# An antibody Fv against a Blastochloris viridis DUF3892 protein

The target was a DUF3892 domain-containing protein from Blastochloris viridis, possibly a single domain of it. The site took in its N-terminus, several strand residues, and the end of a helix with the following loop.

Target sequence: MAEYQVTHIRLSNGTTHQHITQLAIGGQWYTRQQVVDFIRSGHSFYTQVYGGSKTYLKVVDATPPYVQTFANNTPTDNLLSLPKAA

Starting Fv: VH: EVQLQQSGAELVRPGASVKLSCTTSGFTFSLALMHWVKQRPEQGLEWIGRLDLIIFETKYDPKFQGKATITVDTSSNTAYLHLSSLTSEDTAVYYCDGQSKSNPLAYWGPGTSVTVSS VL: DIVMTQSPSSLTVTTGEKVTMTCKSSQSLYSEPREKNFLTWYQQKPGQSPKLLIYWATKRASGVPDRFTGSGSGTDFTLSISGVQAEDLAVYYCQNVLHLPETFGAGTKLELK

The two are predicted to dock like this:
């Protein structure tokens, strides 16, 4: 079992979770679909502010699927609040 | 078709060190984790530790802290297990086990036999 | 360390019989964020490397025959083989893959009469 911190995001033409196209993990960029595949294979992804709690990503089954953070089964904006890269 | 290759059998003296290798041609993009597992003769499996191939972090069973060190050479797609201060308790087969990035599959190497004899 | 207890240590059966073996963990292997039980079963035939059999407690790996069934949740898990065949002679191991260290059970040895 592995847990990975997402540190940065990239978006396309929009500002919602559906527009996140890439996520930075361990200094490397992964596509949304790669992260979806990782989660479906049993790996975890989370956001964490320094000294704070981990908030985990889940796959949202849409077309195409995307990712969003959840706390107590409630979606949160922690992922969208991450630093954005060009 | 993920296949792992492991280095050949080792016959070593007590107090020595060995470096075991596990190579995966073309698989660095498909594996997320590389585990090392010990199996003493006629005995069960013991988890030694793992290397995370995404963030390059290692985790160990506390029992193997100071005994085992896991490293990787990404340019050669080779993971290594270093065993130090060998004793007869280290006589075992050592397996590498690769866990996939994108599906829940695991791929076991053939094992390397290490025999520690005075 | 999380303790994994397998029972029985060995079984002797005839071909065609159903076998059941258990694996109990000292801590729950259920992951709420991932909604899965992180218990893996392996088959190790004599002189061979272990082979993945069952993942997430219940899912058969690719190429594993339907006669193998994993069940259970939390701390209590079962591997069943319906209609045991000669090629099923092996030691079967469970492994915790949720908590560090990723501990194995001691194994259940399956033999034919």
């Amino acid at each position: 079992m592995a847990e990975y911190q997402v540190t940065h995001i990239r978006l396309s033409n929009g500002t919602t979770h559906q527009h996140i196209t890439q996520l930075a993990i361990g200094g490397q960029w992964y596509t949304r679909q790669q992260v979806v595949d990782f989660i479906r294979s049993g790996h975890s992804f989370y956001t964490q502010v320094y000294g704070g709690s981990k908030t985990y990503l889940k796959v949202v089954d849409a077309t195409p699927p995307y990712v969003q953070t959840f706390a107590n089964n409630t979606p949160t904006d922690n992922l969208l609040s991450l630093p954005k890269a060009a | 078709e993920v296949q792992l290759q492991q280095s050949g059998a080792e016959l070593v003296r007590p107090g020595a060190s060995v470096k075991l290798s596990c190579t995966t041609s073309g698989f660095t993009f498909s594996l997320a984790l590389m585990h090392w597992v010990k199996q003493r003769p006629e005995q069960g499996l013991e988890w030694i530790g793992r290397l995370d191939l995404i963030i390059f972090e290692t985790k160990y069973d506390p029992k193997f802290q100071g005994k085992a060190t896991i490293t990787v050479d990404t340019s050669s797609n080779t993971a290594y297990l270093h065993l130090s201060s060998l004793t007869s308790e280290d006589t075992a087969v050592y397996y590498c086990d690769g866990q996939s990035k994108s599906n829940p599959l695991a791929y076991w190497g053939p094992g390397t036999s290490v025999t520690v004899s005075s | 360390d999380i303790v994994m207890t397998q029972s029985p240590s060995s079984l002797t059966v005839t071909t065609g019989e159903k076998v059941t073996m258990t694996c109990k963990s000292s801590q729950s292997l259920y992951s709420e964020p991932r909604e899965k039980n992180f218990l893996t079963w392996y088959q190790q035939k004599p002189g061979q490397s272990p082979k993945l059999l069952i993942y997430w407690a219940t899912k058969r790996a690719s190429g594993v025959p339907d006669r193998f069934t994993g069940s259970g949740s939390g701390t209590d898990f079962t591997l069943s083989i319906s209609g045991v065949q000669a090629e099923d002679l092996a030691v079967y191991y469970c492994q915790n893959v949720l908590h560090l260290p990723e501990t194995f059970g001691a194994g259940t040895k399956l033999e034919l009469k």

All structures and outcomes here were computed, and none was measured experimentally. Residues are numbered sequentially along each chain, without an antibody numbering scheme. Each mutant was made from and compared with the baseline, the best design up to that point.

## Around target Y4 and the helix end

Heavy-chain L33H, in CDR-H1, was predicted to stabilize the complex and entered the baseline. The leucine had rested against target M1 and A2, whereas histidine touched M1 and H43 and hydrogen-bonded to Y4. A ring that can both pack and bond probably suited the tyrosine, although hydrogen bonds were also gained and lost elsewhere.

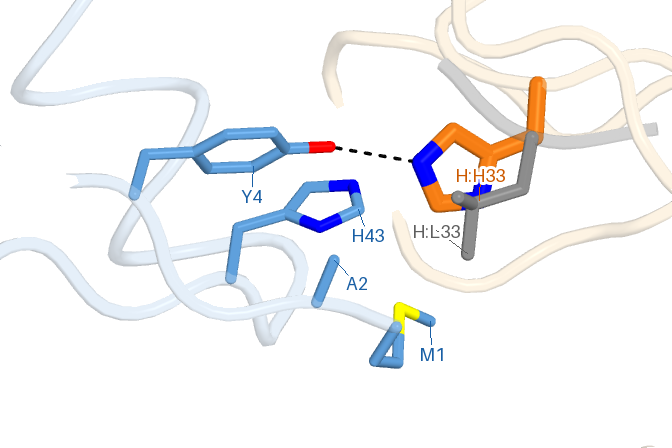
Heavy-chain L33H, with the old side chain gray, the new one orange, and target M1, A2, Y4 and H43 blue. Each close-up shows one of several predicted models, with close polar atoms joined by dashes; the text follows the consensus of the predictions, so the two can differ.

Heavy-chain D52N with light-chain F38Y gave a predicted loss. The asparagine kept the hydrogen bond to target Y4, and the new tyrosine added one to the target G42 backbone. However, CDR-H2 lost contact with target I25 and Q28, and light-chain R34 lost its bond to the target A2 backbone, which may have outweighed the addition.

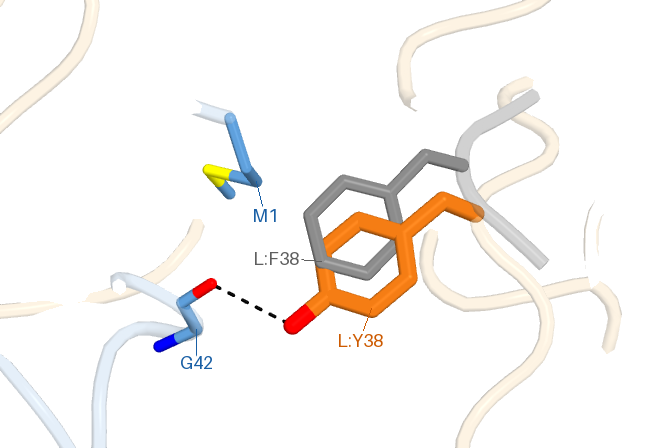
Light-chain F38Y beside target M1 and G42.

Heavy-chain R50I/K101F brought a predicted gain and was carried forward. The arginine had only grazed target M1 and A2, and isoleucine made no lasting contact. At 101, in CDR-H3, lysine had touched target F38 and bonded through its backbone to S41. Phenylalanine lay among target Y4, F38, H43 and F45, with a backbone bond to H43. That aromatic packing looked favorable, but the pair could not show which mutation helped.

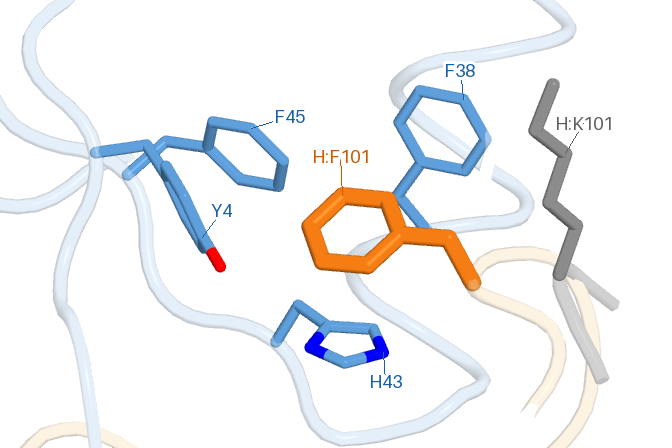
Heavy-chain K101F with target Y4, F38, H43 and F45.

Heavy-chain I50R/F101M was predicted to destabilize the complex. The restored arginine scarcely reached target M1. Methionine still met target Y4, F38 and H43, but lost F45 and the backbone bond to H43. Either mutation could have been responsible.

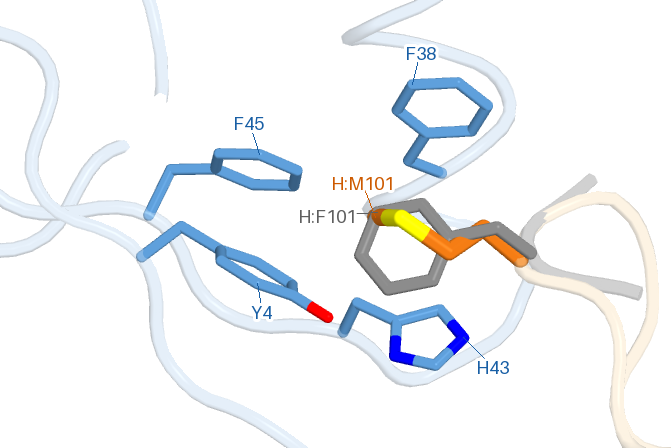
Heavy-chain F101M with target Y4, F38, H43 and F45.

Heavy-chain D52Y, in CDR-H2, produced a large predicted loss. Aspartate had packed against target Y4 and hydrogen-bonded to it, while tyrosine touched only target A2. The bulky ring presumably could not place a polar group where the short carboxylate had been.

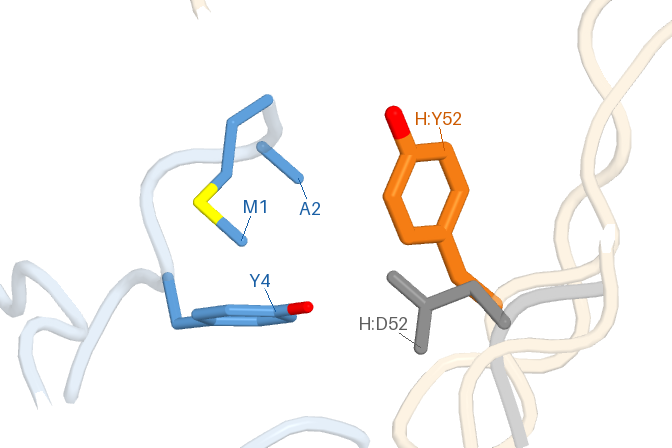
Heavy-chain D52Y near target M1, A2 and Y4.

## CDR-H3 and the target's aromatic patch

Heavy-chain S102A left predicted stability about the same, and serine stayed in the baseline. Both residues hydrogen-bonded to target S41 through the backbone, so the hydroxyl appeared dispensable.

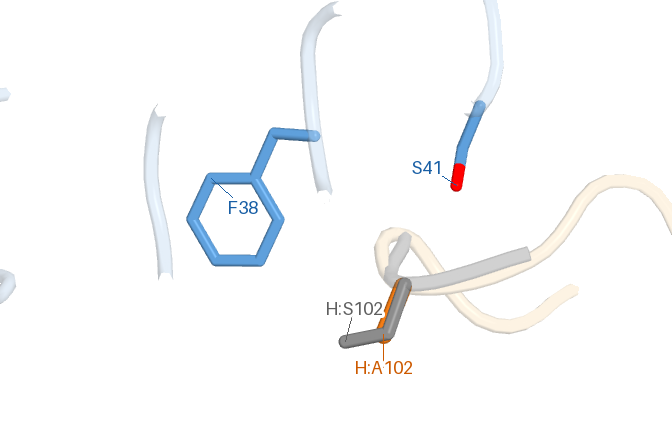
Heavy-chain S102A beside target F38 and S41.

Heavy-chain F101L came out as a predicted loss. Like methionine, leucine kept target Y4, F38 and H43 but gave up F45 and the backbone bond to H43. Hydrophobic character alone seemed insufficient to replace the ring.

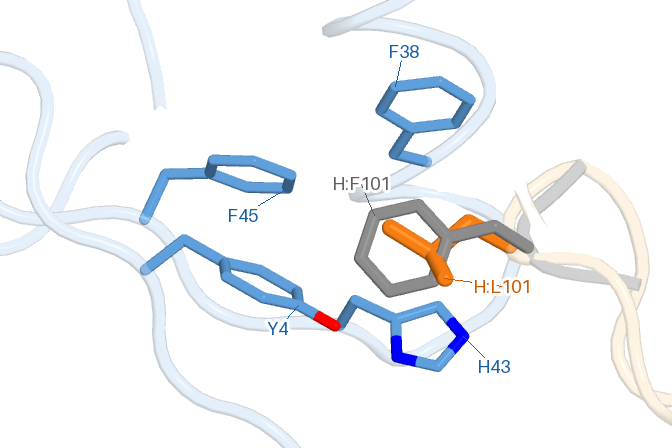
Heavy-chain F101L with target Y4, F38, H43 and F45.

Heavy-chain H33L/F101R was predicted to destabilize the complex severely. It removed two side chains that had engaged target Y4, one by hydrogen bonding and one by packing. The mutant could not be placed reliably on the target, so there were no new contacts to interpret.

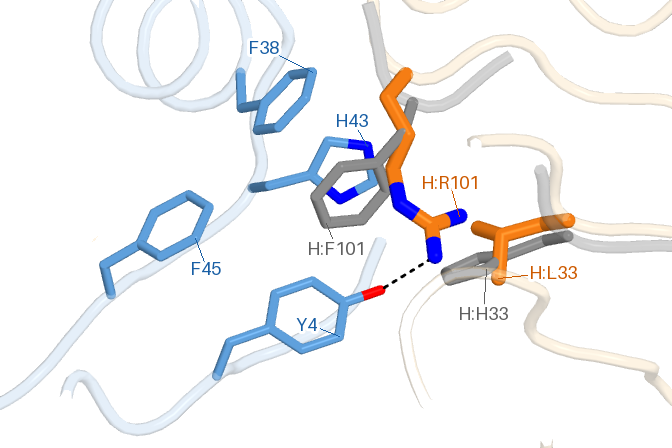
Heavy-chain H33L/F101R with target Y4, F38, H43 and F45.

## The target's N-terminus and neighboring aromatics

Light-chain F38M/L100F was predicted to stabilize the complex, and both mutations joined the baseline. Methionine at 38 kept target M1 but let go of G42. In CDR-L3, phenylalanine reached target M1 where leucine had made no persistent contact, and light-chain E102 gained a hydrogen bond to the M1 backbone. Better enclosure of the N-terminus was a plausible reason, though neither mutation was tested alone.

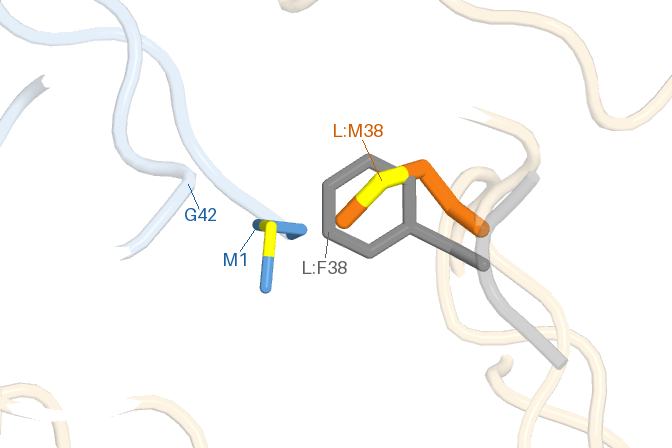
Light-chain F38M beside target M1 and G42.

Combining heavy-chain D52L with light-chain W56V led to a large predicted loss. Leucine, like tyrosine before it, traded the bond and packing with target Y4 for contact with A2. The tryptophan had covered target S41 and G42, which the small valine did not. The result fitted a need for a short polar residue at heavy-chain 52, but losing the tryptophan may also have mattered.

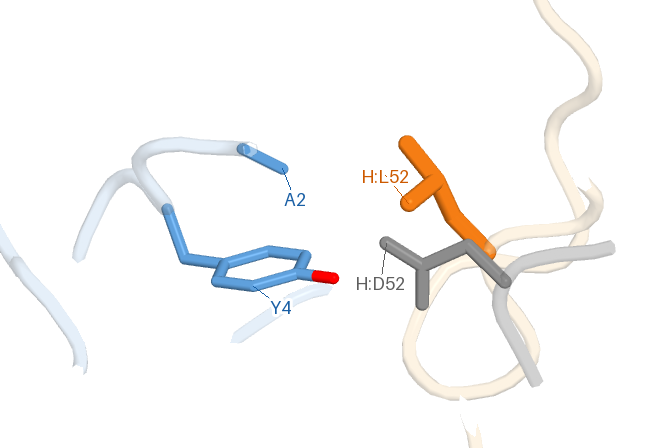
Heavy-chain D52L near target A2 and Y4.

Heavy-chain F101K, a return to the starting residue, gave a predicted gain and was kept. Of the ring's four target partners, lysine retained only F38, so its own contacts did not explain the result. Elsewhere, some packing was lost, but heavy-chain H33 regained target M1 and H43, and heavy-chain I54 regained its backbone bond to target Y30. Lysine may have let these neighbors settle in a way that leucine and methionine had not. This also hinted that heavy-chain R50I had driven the earlier paired gain, although the light chain had since changed.

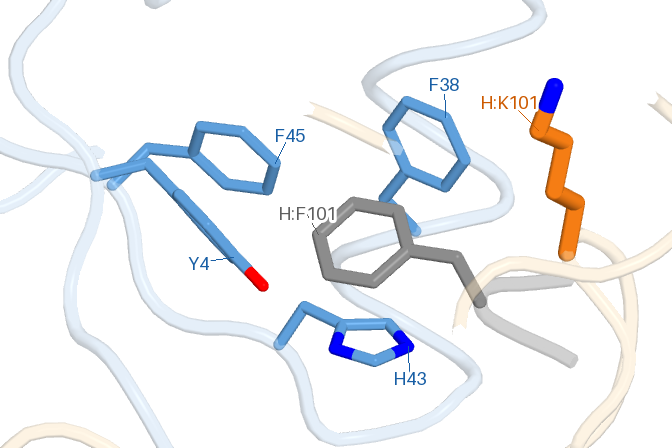
Heavy-chain F101K with target Y4, F38, H43 and F45.

## CDR-L1 and the target's loops

Heavy-chain N103T with light-chain R34K was predicted to destabilize the complex strongly. Threonine lost the backbone bond to target S41 and only brushed it. The arginine had packed against target M1 and S44 while bonding to the backbones of A2 and G42, bridging the N-terminus and the loop after the helix. Lysine touched target M1, G42 and H43 but bonded only to S44. Its single amine probably could not span what the branched guanidinium had, though either mutation may have carried the cost.

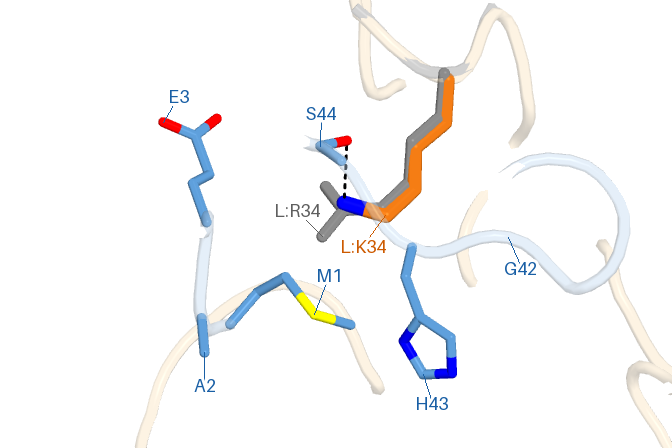
Light-chain R34K among target M1, A2, E3, G42, H43 and S44.

Light-chain P33R resulted in a predicted loss. Arginine kept the proline's contact with target Y56 and added packing and a salt bridge with target E3, so the local contacts did not account for it. Proline's rigidity may have helped shape CDR-L1, and an exposed salt bridge often repays little of its desolvation cost.

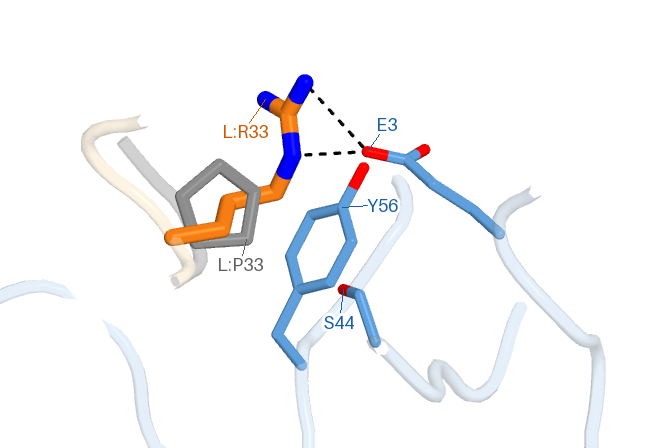
Light-chain P33R near target E3, S44 and Y56.

For light-chain R34M/L98S, the predicted loss was large. Methionine lay against target M1 and G42 but could not donate the arginine's hydrogen bonds, and light-chain E102 also lost its bond to M1. Serine preserved the main-chain bond from position 98 to target M1. That made the missing arginine the likelier cause, without isolating it.

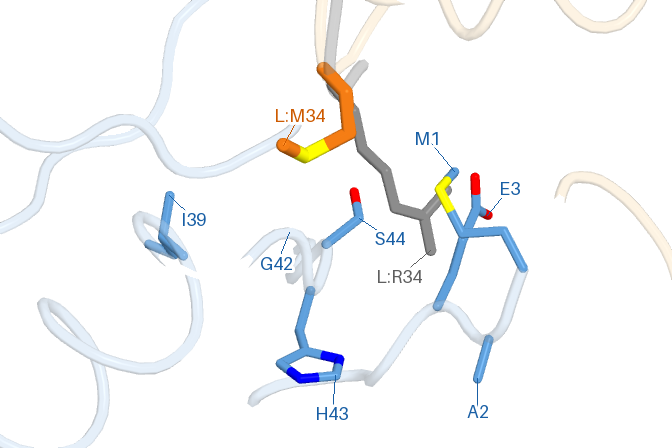
Light-chain R34M among target M1, A2, E3, I39, G42, H43 and S44.

## Target S41 and the strand surface

Heavy-chain N103W was predicted to destabilize the complex greatly. The backbone bond to target S41 survived, but heavy-chain P104, H33 and I55 lost their packing against target S41, H43 and I25, respectively. Accommodating the large indole may have shifted the heavy chain across the site.

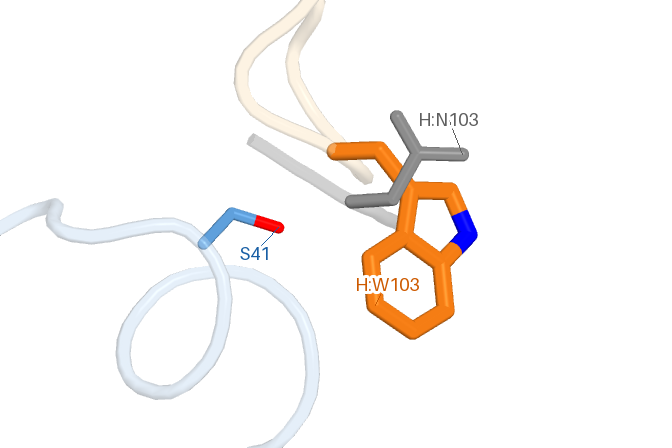
Heavy-chain N103W beside target S41.

Heavy-chain I54V with light-chain L98D gave a large predicted loss. Isoleucine had contacted target Y4, Y30, F38 and H43, with a backbone bond to Y30. Valine, one carbon smaller, kept only Y4 and F38, and neighboring heavy-chain I55 came away from target I25 and G26. The aspartate retained the main-chain bond to target M1. Poorer filling of the aromatic patch was a reasonable explanation, though the new charge could have contributed.

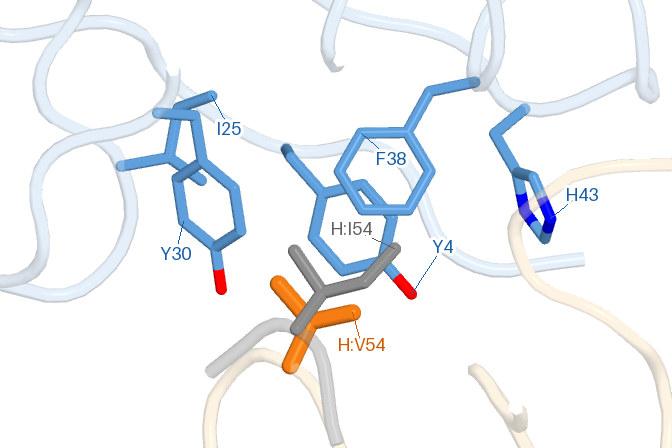
Heavy-chain I54V with target Y4, I25, Y30, F38 and H43.

## The light chain around target M1

Light-chain F100Y/E102D made no appreciable difference to predicted stability and was not adopted. Tyrosine kept target M1 but lost A2, while the shorter acid lost its bond to the M1 backbone and only skimmed that residue. Those two contacts seemed expendable, at least with an aromatic ring still against M1.

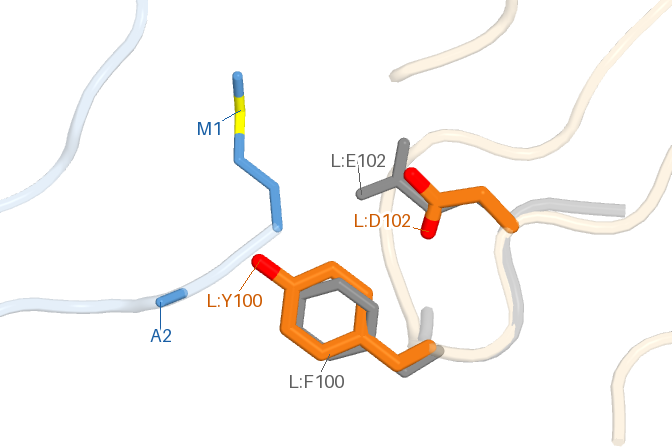
Light-chain F100Y/E102D beside target M1 and A2.

Heavy-chain Q99K with light-chain R34T was predicted to destabilize the complex sharply. The glutamine had hardly touched target M1, and lysine found no consistent partner. Threonine reached only target G42, without the arginine's hydrogen bonds, and heavy-chain H33 and I54 both lost target H43. The broken arginine bridge was again suspect, although the added heavy-chain charge could not be excluded.

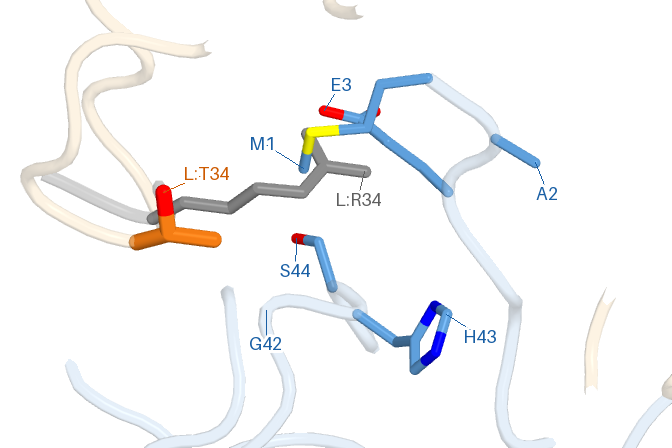
Light-chain R34T among target M1, A2, E3, G42, H43 and S44.

## The whole interface

The best design carried heavy-chain L33H/R50I and light-chain F38M/L100F, a large predicted gain over the start, and its interface was modelled with confidence.

Final Fv: VH: EVQLQQSGAELVRPGASVKLSCTTSGFTFSLAHMHWVKQRPEQGLEWIGILDLIIFETKYDPKFQGKATITVDTSSNTAYLHLSSLTSEDTAVYYCDGQSKSNPLAYWGPGTSVTVSS VL: DIVMTQSPSSLTVTTGEKVTMTCKSSQSLYSEPREKNMLTWYQQKPGQSPKLLIYWATKRASGVPDRFTGSGSGTDFTLSISGVQAEDLAVYYCQNVLHFPETFGAGTKLELK

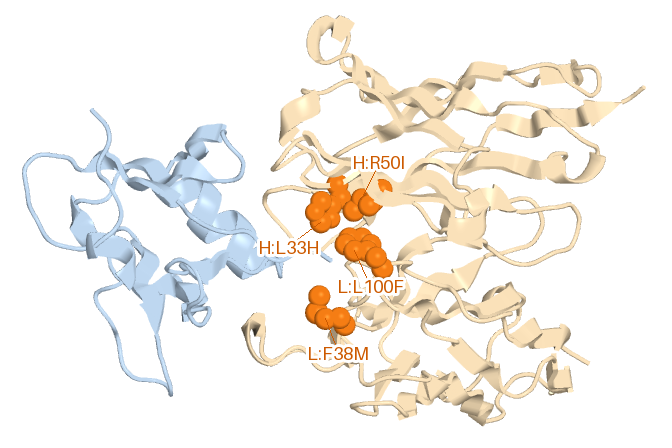
The final complex, with the target pale blue, the binder pale orange, and side chains that differ from the start as orange spheres.

On the heavy chain, the predictions favored hydrogen-bonding partners for target Y4, namely histidine at 33 and aspartate at 52, alongside isoleucine at 54 against the aromatic patch. Tyrosine or leucine at 52 went with large predicted losses. At 101, lysine was preferred to phenylalanine in the final background, and phenylalanine to leucine in an earlier one. Position 102 tolerated alanine, whereas 103 was best left as asparagine and kept free of bulk.

On the light chain, they favored proline at 33, arginine at 34 bridging the target A2 and G42 backbones, and an aromatic ring at 100 against target M1, accompanied by methionine at 38. Every mutant lacking that arginine suffered a large predicted loss, though each carried a second mutation. Overall, the predictions favored holding the target's N-terminus, aromatic patch and helix end together, and argued against adding a local contact at the expense of the neighboring ones.